# Reading a nanobody interface on a phage minor tail protein

The target is a minor tail protein from an unclassified Caudoviricetes phage, or possibly one domain of that protein. Its binding site combines strands, neighboring loops and a helical surface bearing two adjacent methionines.

Target sequence: MAESLPDGWRIEAEFDPGVAVIDGHYRYHAYRWATWTEKKWFREPVTKTGWIRAGYSSRFRDETVAWVQDTAKMMGGTG

Starting binder, a nanobody (VHH): QVQLQESGGGLVQAGGSLRLSCAASGSTDNLVIMGWYRQAPGKQRELVAVITLRYTGYADSVKGRFTISRDNAKNTVYLQMDSLRPEDTAVYYCNALLETPTLQDYWGQGTQVTVSS

In silico complex, binder last:
């Protein structure tokens, strides 16, 4: 199978124009699915979900893939 | 069951420094990722910094000014914020992830950082 990412992870490319647009390159950012609660004045907390930056980025997609796979293994392996 | 307690927020003038702390308590044996996110009024919650056993990462807007670190003995993560700017004004939230198939998050209640010019 092609590089499948673990559930709850994805990689998105973002174009970085650099000094000039023709010299630009892509950066590959790790994203993860997150859930949080926002407090409200009415005391009914609202659950929000969404993709957030996980904090790893690289100009090389393979590096970002490897980071995600390694990180997810730490989370799912020995705890 | 992890509880996160932030501290260290406050009011500071532009160019100043603050150090945020996030103490984790409860069942902390399997913490994999900890980090800081921030949310300004009317804006989306955004990454500030993340730390794992082998990696630290920063949002572009804070690189070179903010430093994340961890004291494993205290189960505490710090965010040293230097050269603060008014645009750093936000509620800062500590975040932790434990091992889980569905990526269960834990969040603190937030600490306000206000940077005045």
């Amino acid at each position: 199978m092609a590089e499948s990412l673990p559930d709850g992870w994805r990689i998105e490319a973002e174009f970085d124009p650099g000094v000039a647009v023709i010299d630009g390159h892509y950066r590959y950012h790790a994203y993860r699915w997150a859930t949080w609660t926002e407090k409200k004045w009415f005391r009914e907390p609202v659950t929000k979900t969404g993709w957030i930056r996980a904090g790893y980025s690289s100009r090389f997609r393979d590096e970002t893939v490897a980071w995600v796979q390694d990180t997810a293994k730490m989370m799912g392996g020995t705890g | 069951q992890v509880q996160l307690q932030e501290s260290g927020g406050g009011l500071v003038q532009a160019g100043g420094s603050l150090r945020l702390s996030c103490a984790a308590s409860g069942s902390t044996d399997n913490l994999v990722i900890m980090g800081w996110y921030r949310q300004a009024p009317g804006k989306q919650r955004e990454l500030v910094a993340v730390i794992t056993l082998r990696y630290t990462g920063y949002a572009d807007s804070v690189k070179g000014r903010f430093t994340i670190s961890r004291d494993n003995a205290k189960n505490t993560v710090y965010l040293q914020m230097d050269s603060l700017r008014p645009e750093d004004t936000a509620v800062y939230y500590c975040n932790a992830l434990l091992e889980t198939p569905t990526l269960q998050d834990y969040w603190g209640q937030g600490t306000q950082v206000t940077v005045s010019s």

Residues are numbered sequentially along each chain, not by an antibody scheme. Every mutation is in the nanobody, either in its framework or in its binding loops, CDR1, CDR2 and CDR3. All structures, and all verdicts on whether binding rises, falls or holds, are computed rather than measured. Each candidate is built from and compared with the reference, the best design so far, which is initially the starting binder.

## CDR1, CDR2 and their neighbors

What does Ile33→Arg + Tyr55→Arg do in CDR1 and CDR2?

Result: The candidate is predicted to bind far worse. In the reference, Ile33 rests against the target's Thr71, while Tyr55 hydrogen-bonds to the backbone of target Gly55 and lies against target Gly55, Tyr56 and Trp67. With the arginines, no reliable bound arrangement emerges. Positive charges probably suit these uncharged partners poorly, though neither mutation can be blamed separately.

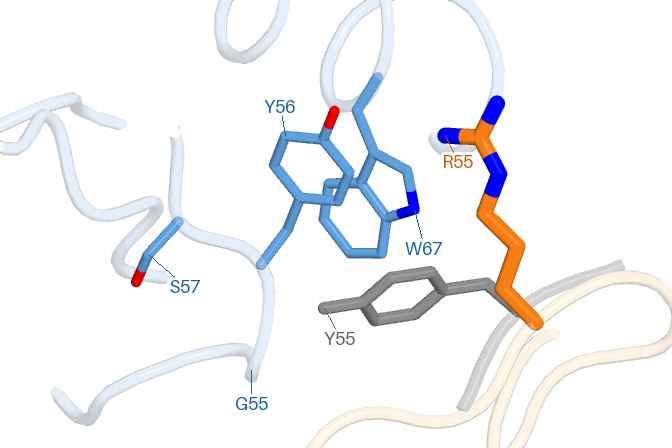
Tyr55→Arg is overlaid on the reference pose near target Gly55, Tyr56, Ser57 and Trp67, with the old side chain gray, the new one orange and target residues blue. Only one of the repeated predictions is pictured each time, with dashes for its possible hydrogen bonds; the description keeps to bonds found in a majority of the models.

How does Gly57→Pro in CDR2 fare?

Result: It is expected to hurt. The binder's Gly57 only grazes target Gly55, and the proline version cannot be placed with confidence. Proline restricts the backbone where glycine allows freedom, so a change in local shape is a likelier cause than lost contact.

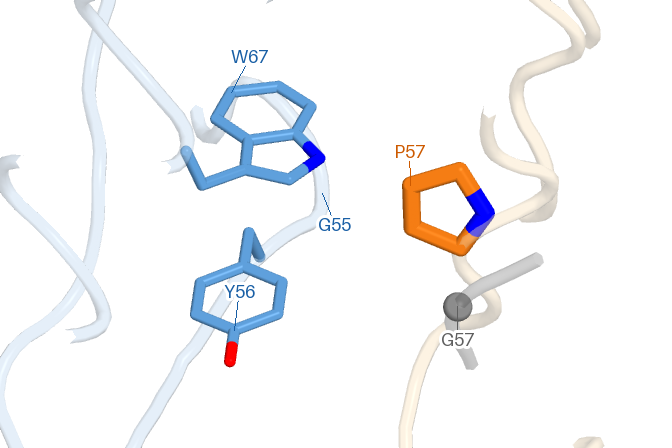
Gly57→Pro is shown with target Gly55, Tyr56 and Trp67.

What about Tyr58→Arg, one position further along?

Result: Predicted binding is worse. The binder's Tyr58 has only a glancing contact with target Gly55, and the candidate's position on the target is uncertain. So small a contact does not explain the loss.

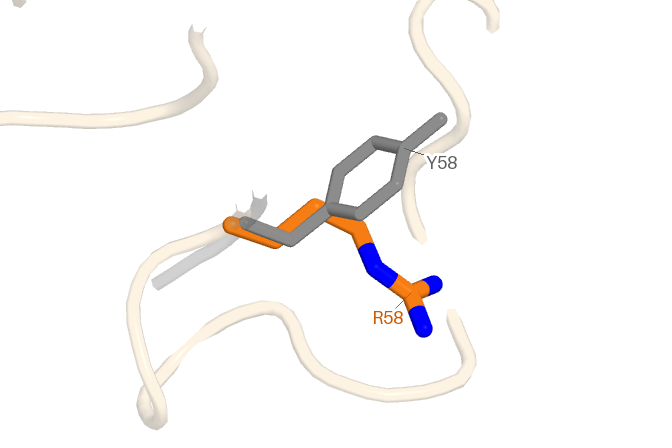
Tyr58→Arg is shown, with no target residue near enough to draw.

What follows from Ile33→Lys + Leu97→Phe, in CDR1 and CDR3?

Result: The pair is expected to hurt greatly. The binder's Ile33 and Leu97 normally touch target Thr71 and target Arg32 and Met75, respectively, but this candidate yields no dependable complex. The lysine's charge, the phenylalanine's bulk or both could be responsible.

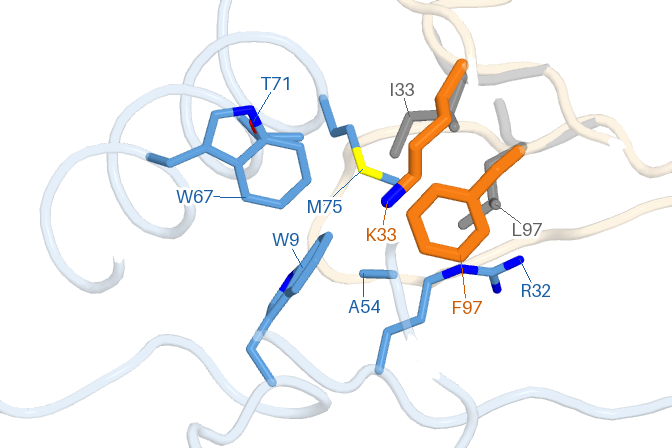
Ile33→Lys + Leu97→Phe is overlaid on the reference pose among target Trp9, Arg32, Ala54, Trp67, Thr71 and Met75.

How does Tyr55→Glu in CDR2 affect binding?

Result: This candidate is predicted to bind worse, and its placement is unreliable. Glutamate has no ring to lay against target Tyr56 and Trp67, and its charged side chain cannot donate a hydrogen bond as tyrosine's can. Either difference may matter beside the target's Gly55 loop.

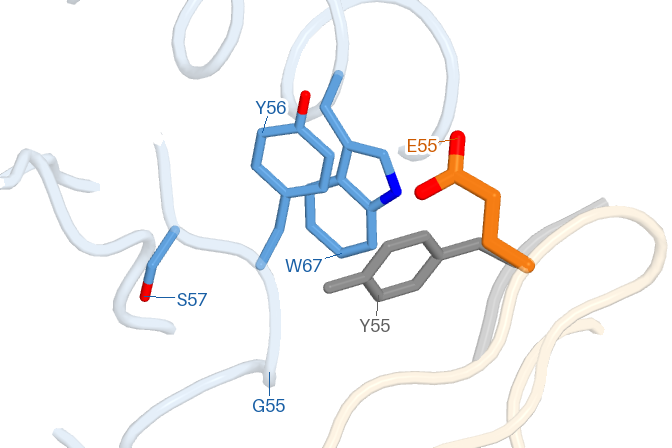
Tyr55→Glu is superimposed on the reference pose beside target Gly55, Tyr56, Ser57 and Trp67.

## Around the target's Arg32 and Met75

What is the effect of Asp105→Gly in CDR3?

Result: Far worse binding is predicted. The binder's Asp105 forms a salt bridge with target Arg32 and touches target Ala34, both in a strand. Glycine has no side chain to do either, and no convincing complex remains, which suggests that the charge pair is an anchor.

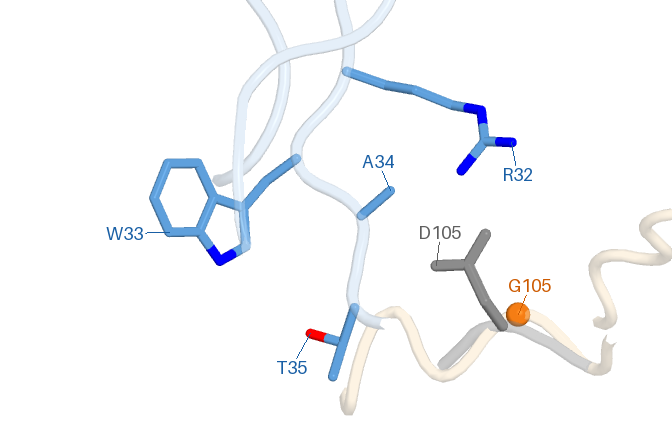
Asp105→Gly is overlaid on the reference pose near target Arg32, Trp33, Ala34 and Thr35.

How does Leu97→Ile in CDR3 compare with the reference?

Result: Predicted binding is essentially unchanged, and the reference keeps leucine. Isoleucine touches the same target residues, Arg32 and Met75, while the binder's Glu99 picks up a contact with target Met74. The position appears to accept different branching when size and nonpolar character are preserved.

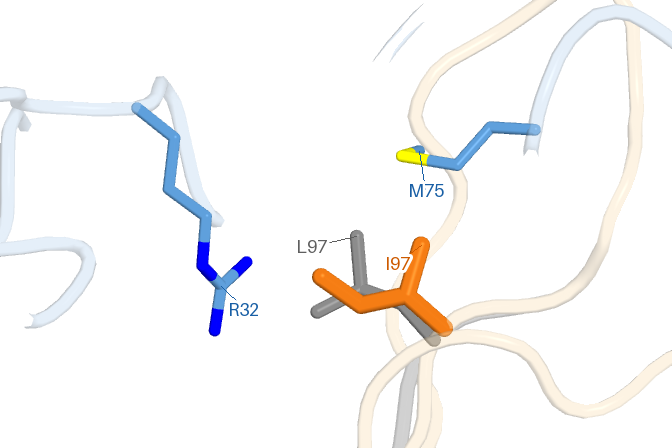
Leu97→Ile is shown beside target Arg32 and Met75.

What does Leu97→Glu do at the same position?

Result: It is expected to hurt badly, leaving no trustworthy bound structure. An acid might seem a natural partner for target Arg32, but that arginine already pairs with the binder's Asp105. The leucine's role is probably to offer a nonpolar surface to target Arg32 and Met75.

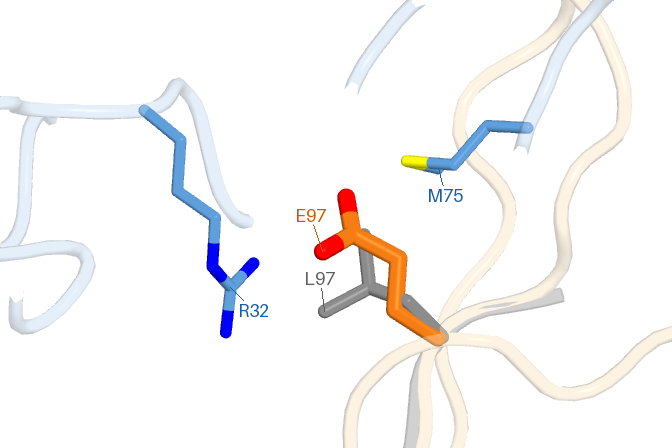
Leu97→Glu is superimposed on the reference pose beside target Arg32 and Met75.

How does Ile33→Val + Tyr55→Ile fare in CDR1 and CDR2?

Result: The candidate is predicted to bind much worse and has no well-defined placement. Valine offers less reach toward target Thr71, and isoleucine lacks the ring and hydroxyl that tyrosine presents to the target's Gly55 loop. Nonpolar character alone seems insufficient, though the two effects cannot be separated.

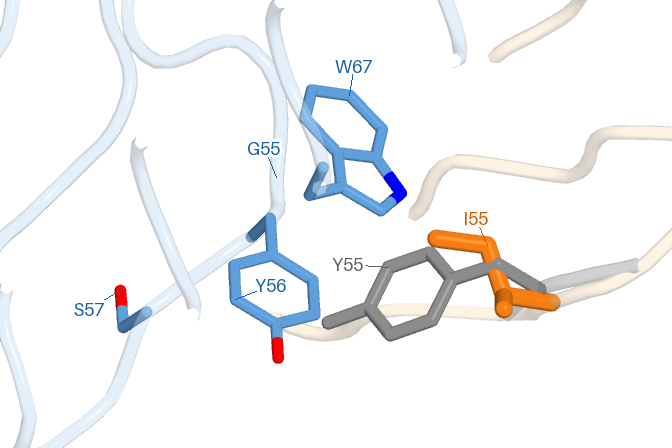
Tyr55→Ile is overlaid on the reference pose near target Gly55, Tyr56, Ser57 and Trp67.

What happens with Glu99→Leu in CDR3?

Result: This candidate is predicted to bind better and becomes the reference. The glutamate lies against target Met75 and Gly76 without forming a salt bridge, whereas leucine touches target Met74 and Met75. The gain may come from matching a nonpolar side chain to the methionines, from removing an unpaired negative charge, or from both.

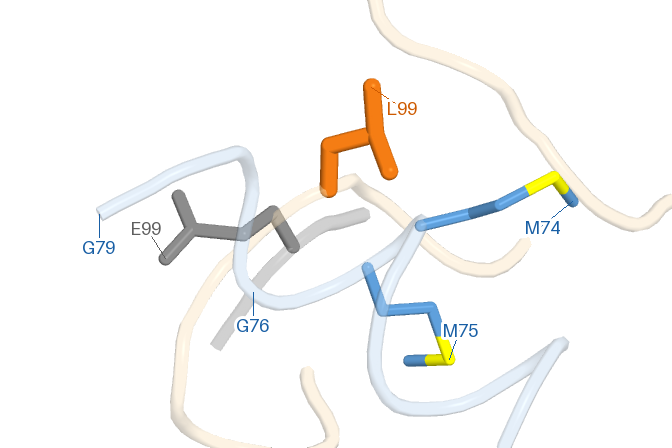
Glu99→Leu is shown with target Met74, Met75, Gly76 and Gly79.

With Leu99 carried forward, what does Asn95→Glu do in CDR3?

Result: It is expected to hurt severely. The binder's Asn95 hydrogen-bonds to target Arg32, and with glutamate the complex is no longer reliably modelled. Although its charge complements arginine, the longer side chain may spoil the geometry or sit too near the binder's acidic Asp105.

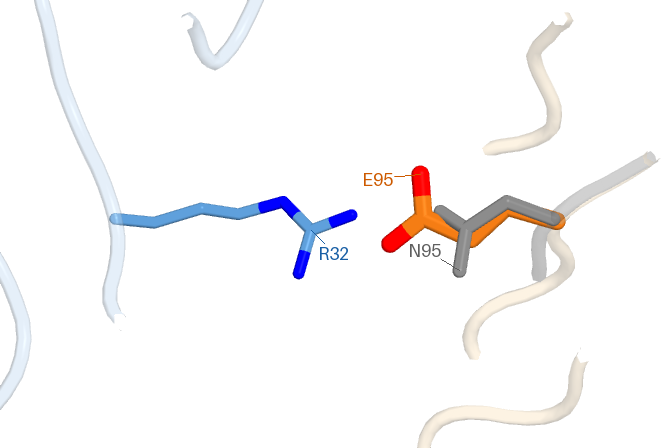
Asn95→Glu is superimposed on the reference pose next to target Arg32.

What is the effect of Leu97→Asn in CDR3?

Result: Predicted binding is far worse, with no dependable placement. Asparagine is neutral and close to leucine in size, but brings a polar amide to the spot against target Arg32 and Met75. Together with Leu97→Glu, this suggests that polarity is costly here even without charge.

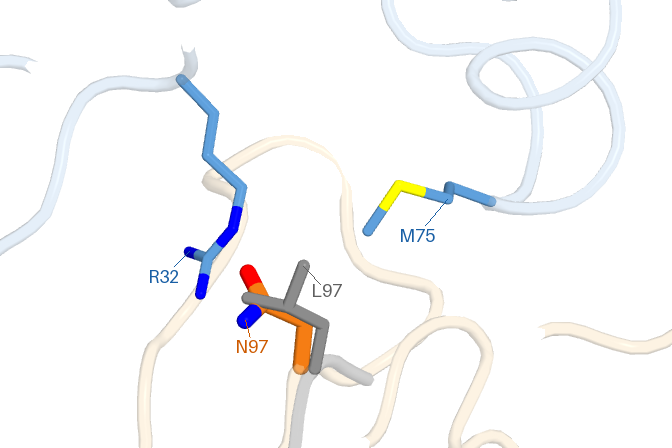
Leu97→Asn is shown beside target Arg32 and Met75.

## The binding loops around the target's helical surface

How does Tyr55→Trp + Leu97→Trp fare in CDR2 and CDR3?

Result: Much worse binding is predicted. In the reference, Tyr55 hydrogen-bonds to target Gly55 and touches target Tyr56, while Leu97 meets target Arg32 and Met75. The candidate settles into no clear arrangement, perhaps because one or both tryptophans are too large.

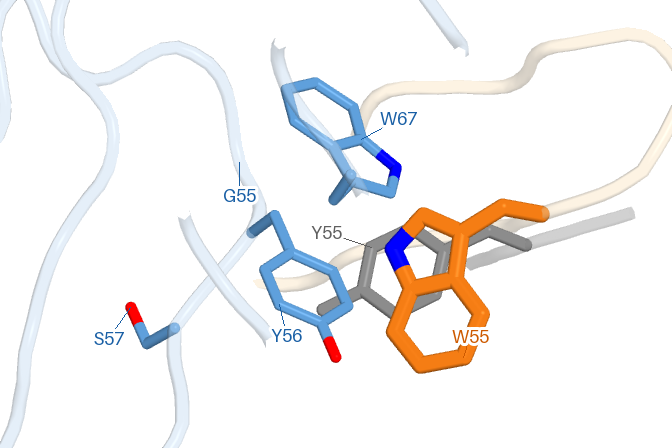
Tyr55→Trp is shown with target Gly55, Tyr56, Ser57 and Trp67.

What follows from Tyr55→Ile + Leu99→Val in the same two loops?

Result: The combination is expected to hurt greatly. The binder's Ile55 touches target Tyr56 and Trp67, but loses both the backbone hydrogen bond and the packing at target Gly55. The shorter Val99 keeps target Met75 and gives up Met74. Either mutation could contribute, although Tyr55→Ile has now appeared in two poorly performing pairs.

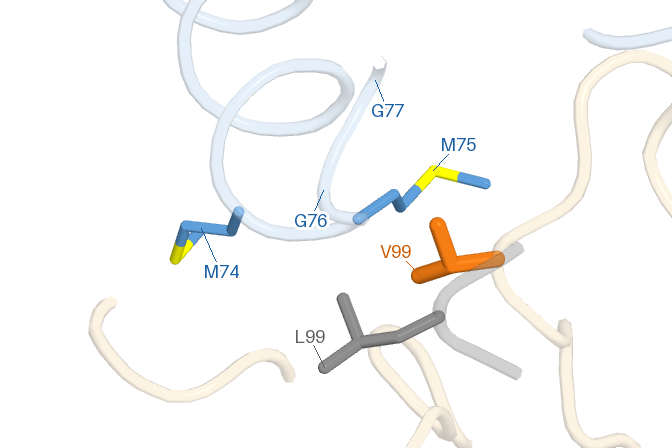
Leu99→Val is shown with target Met74, Met75, Gly76 and Gly77.

What does Ile33→Phe + Leu99→Lys do in CDR1 and CDR3?

Result: The pair is expected to help, and both mutations enter the reference. Where the binder's Ile33 touches only target Thr71, Phe33 reaches target Arg32, Ala54, Trp67, Thr71 and Met75. Its Lys99 keeps target Met75 and trades Met74 for Gly76, while its Thr52 and Leu53 gain contact with target Met74. The ring plausibly fills space between the target's strand, loop and helix, but neither mutation is tested alone, so the credit belongs to the pair.

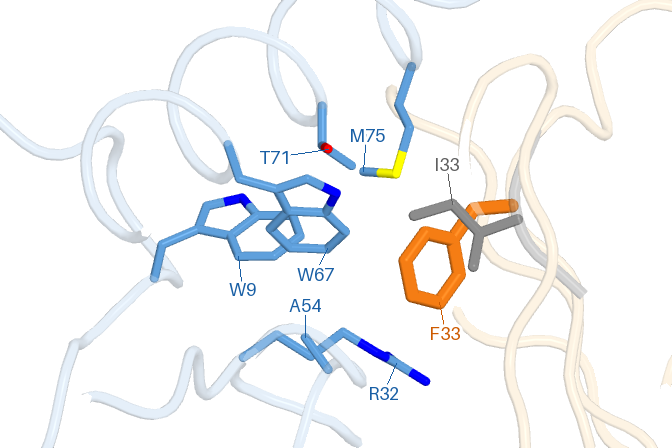
Ile33→Phe is shown among target Trp9, Arg32, Ala54, Trp67, Thr71 and Met75.

How does Thr100→Lys in CDR3 affect binding?

Result: The candidate is predicted to bind better and becomes the reference. Neither threonine nor lysine makes a lasting contact with the target here, and the binder's Phe33 loses its contact with target Arg32. The contacts do not account for the improvement.

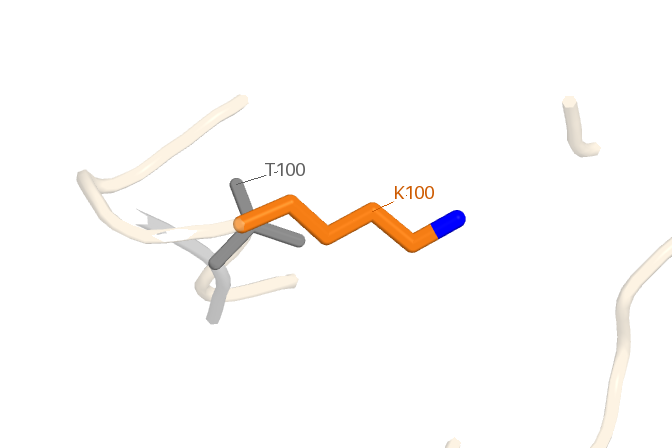
Thr100→Lys is shown, with no target residue near enough to draw.

What happens with Thr52→Ser + Asp105→Arg, in CDR2 and CDR3?

Result: Predicted binding is far worse, and no credible complex emerges. Serine trims a side chain that touches target Met74. Arginine replaces the acid paired with target Arg32, a residue that also touches target Ala34 and hydrogen-bonds to the backbone of target Thr35. Losing that salt bridge is a plausible cause, consistent with Asp105→Gly, but the serine's share is unknown.

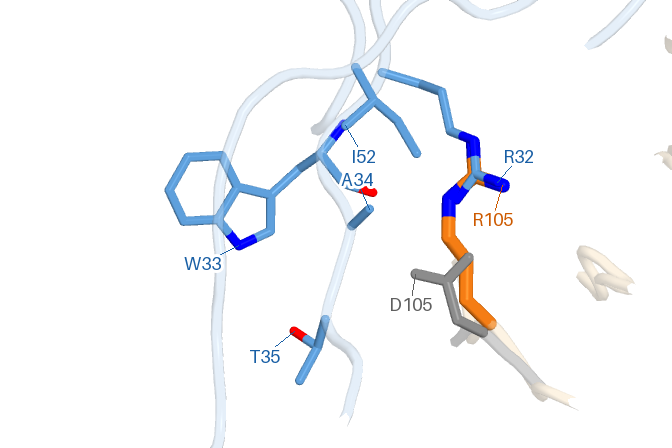
Asp105→Arg is overlaid on the reference pose near target Arg32, Trp33, Ala34, Thr35 and Ile52.

How does Val32→Trp in CDR1 compare with the reference?

Result: It is predicted to bind about equally well, so valine stays. Valine touches target Met74 and Met75, but tryptophan touches only Met74. Elsewhere in the binder, Phe33 recovers a contact with target Trp67 that the current reference lacks, and Tyr55 gains packing against target Gly55 as Leu47 loses it. These small exchanges may cancel out.

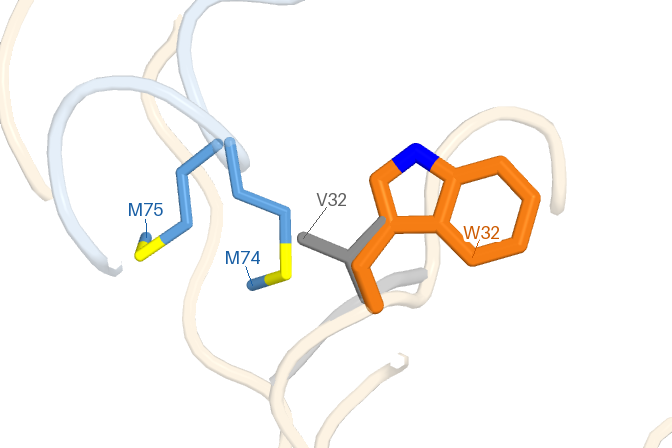
Val32→Trp is shown beside target Met74 and Met75.

## The whole interface

The best design overall carries Ile33→Phe + Glu99→Lys + Thr100→Lys, with position 99 passing through leucine on the way. It is predicted to bind far better than the starting binder, and its interface is modelled with confidence.

Final sequence: QVQLQESGGGLVQAGGSLRLSCAASGSTDNLVFMGWYRQAPGKQRELVAVITLRYTGYADSVKGRFTISRDNAKNTVYLQMDSLRPEDTAVYYCNALLKKPTLQDYWGQGTQVTVSS

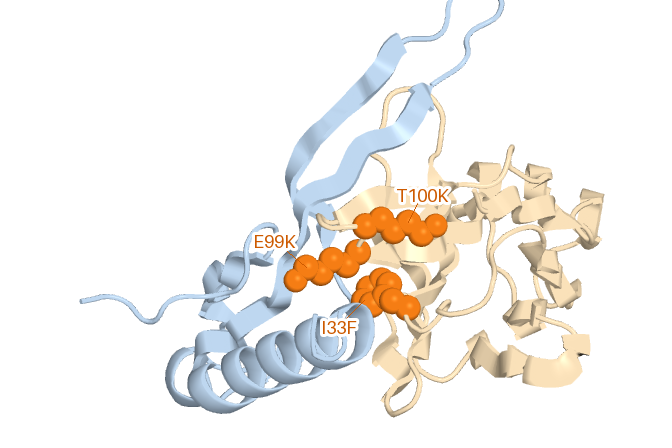
The final complex is shown with the target pale blue, the binder pale orange and the side chains that differ from the start as orange spheres.

The predictions favor a binder that surrounds target Arg32 with complementary chemistry: a salt bridge from Asp105, hydrogen bonds from Asn95 and Tyr37, and a medium-sized aliphatic side chain, leucine or isoleucine, at position 97. At the target's Gly55 loop, they favor the binder's Tyr55, which combines aromatic packing with a hydrogen bond to the backbone.

The helical surface appears to want mainly nonpolar cover. In the final binder, Phe33 spans target Trp9, Ala54, Thr71 and Met75, while binder Val32, Thr52 and Leu53 gather around target Met74, and binder Arg54 pairs with target Asp70. The binder's Lys99 and Lys100 make no steady contact in the final complex, so their role remains unclear.

The framework also contributes, although no candidate tests it. Its Arg45 and Trp107 lie against target Trp36, its Leu47 and neighboring CDR2 Val50 meet target Gly55, and its Asp60 forms a salt bridge with target Arg27.

In the binder, the predictions argue against removing the acid at 105, placing polar residues at 97, or introducing glutamate at 55 or 95, proline at 57 or arginine at 58. Positive charge at 33, aromatic bulk at 97 and other replacements for Tyr55 also look unfavorable, though that evidence comes only from paired mutations.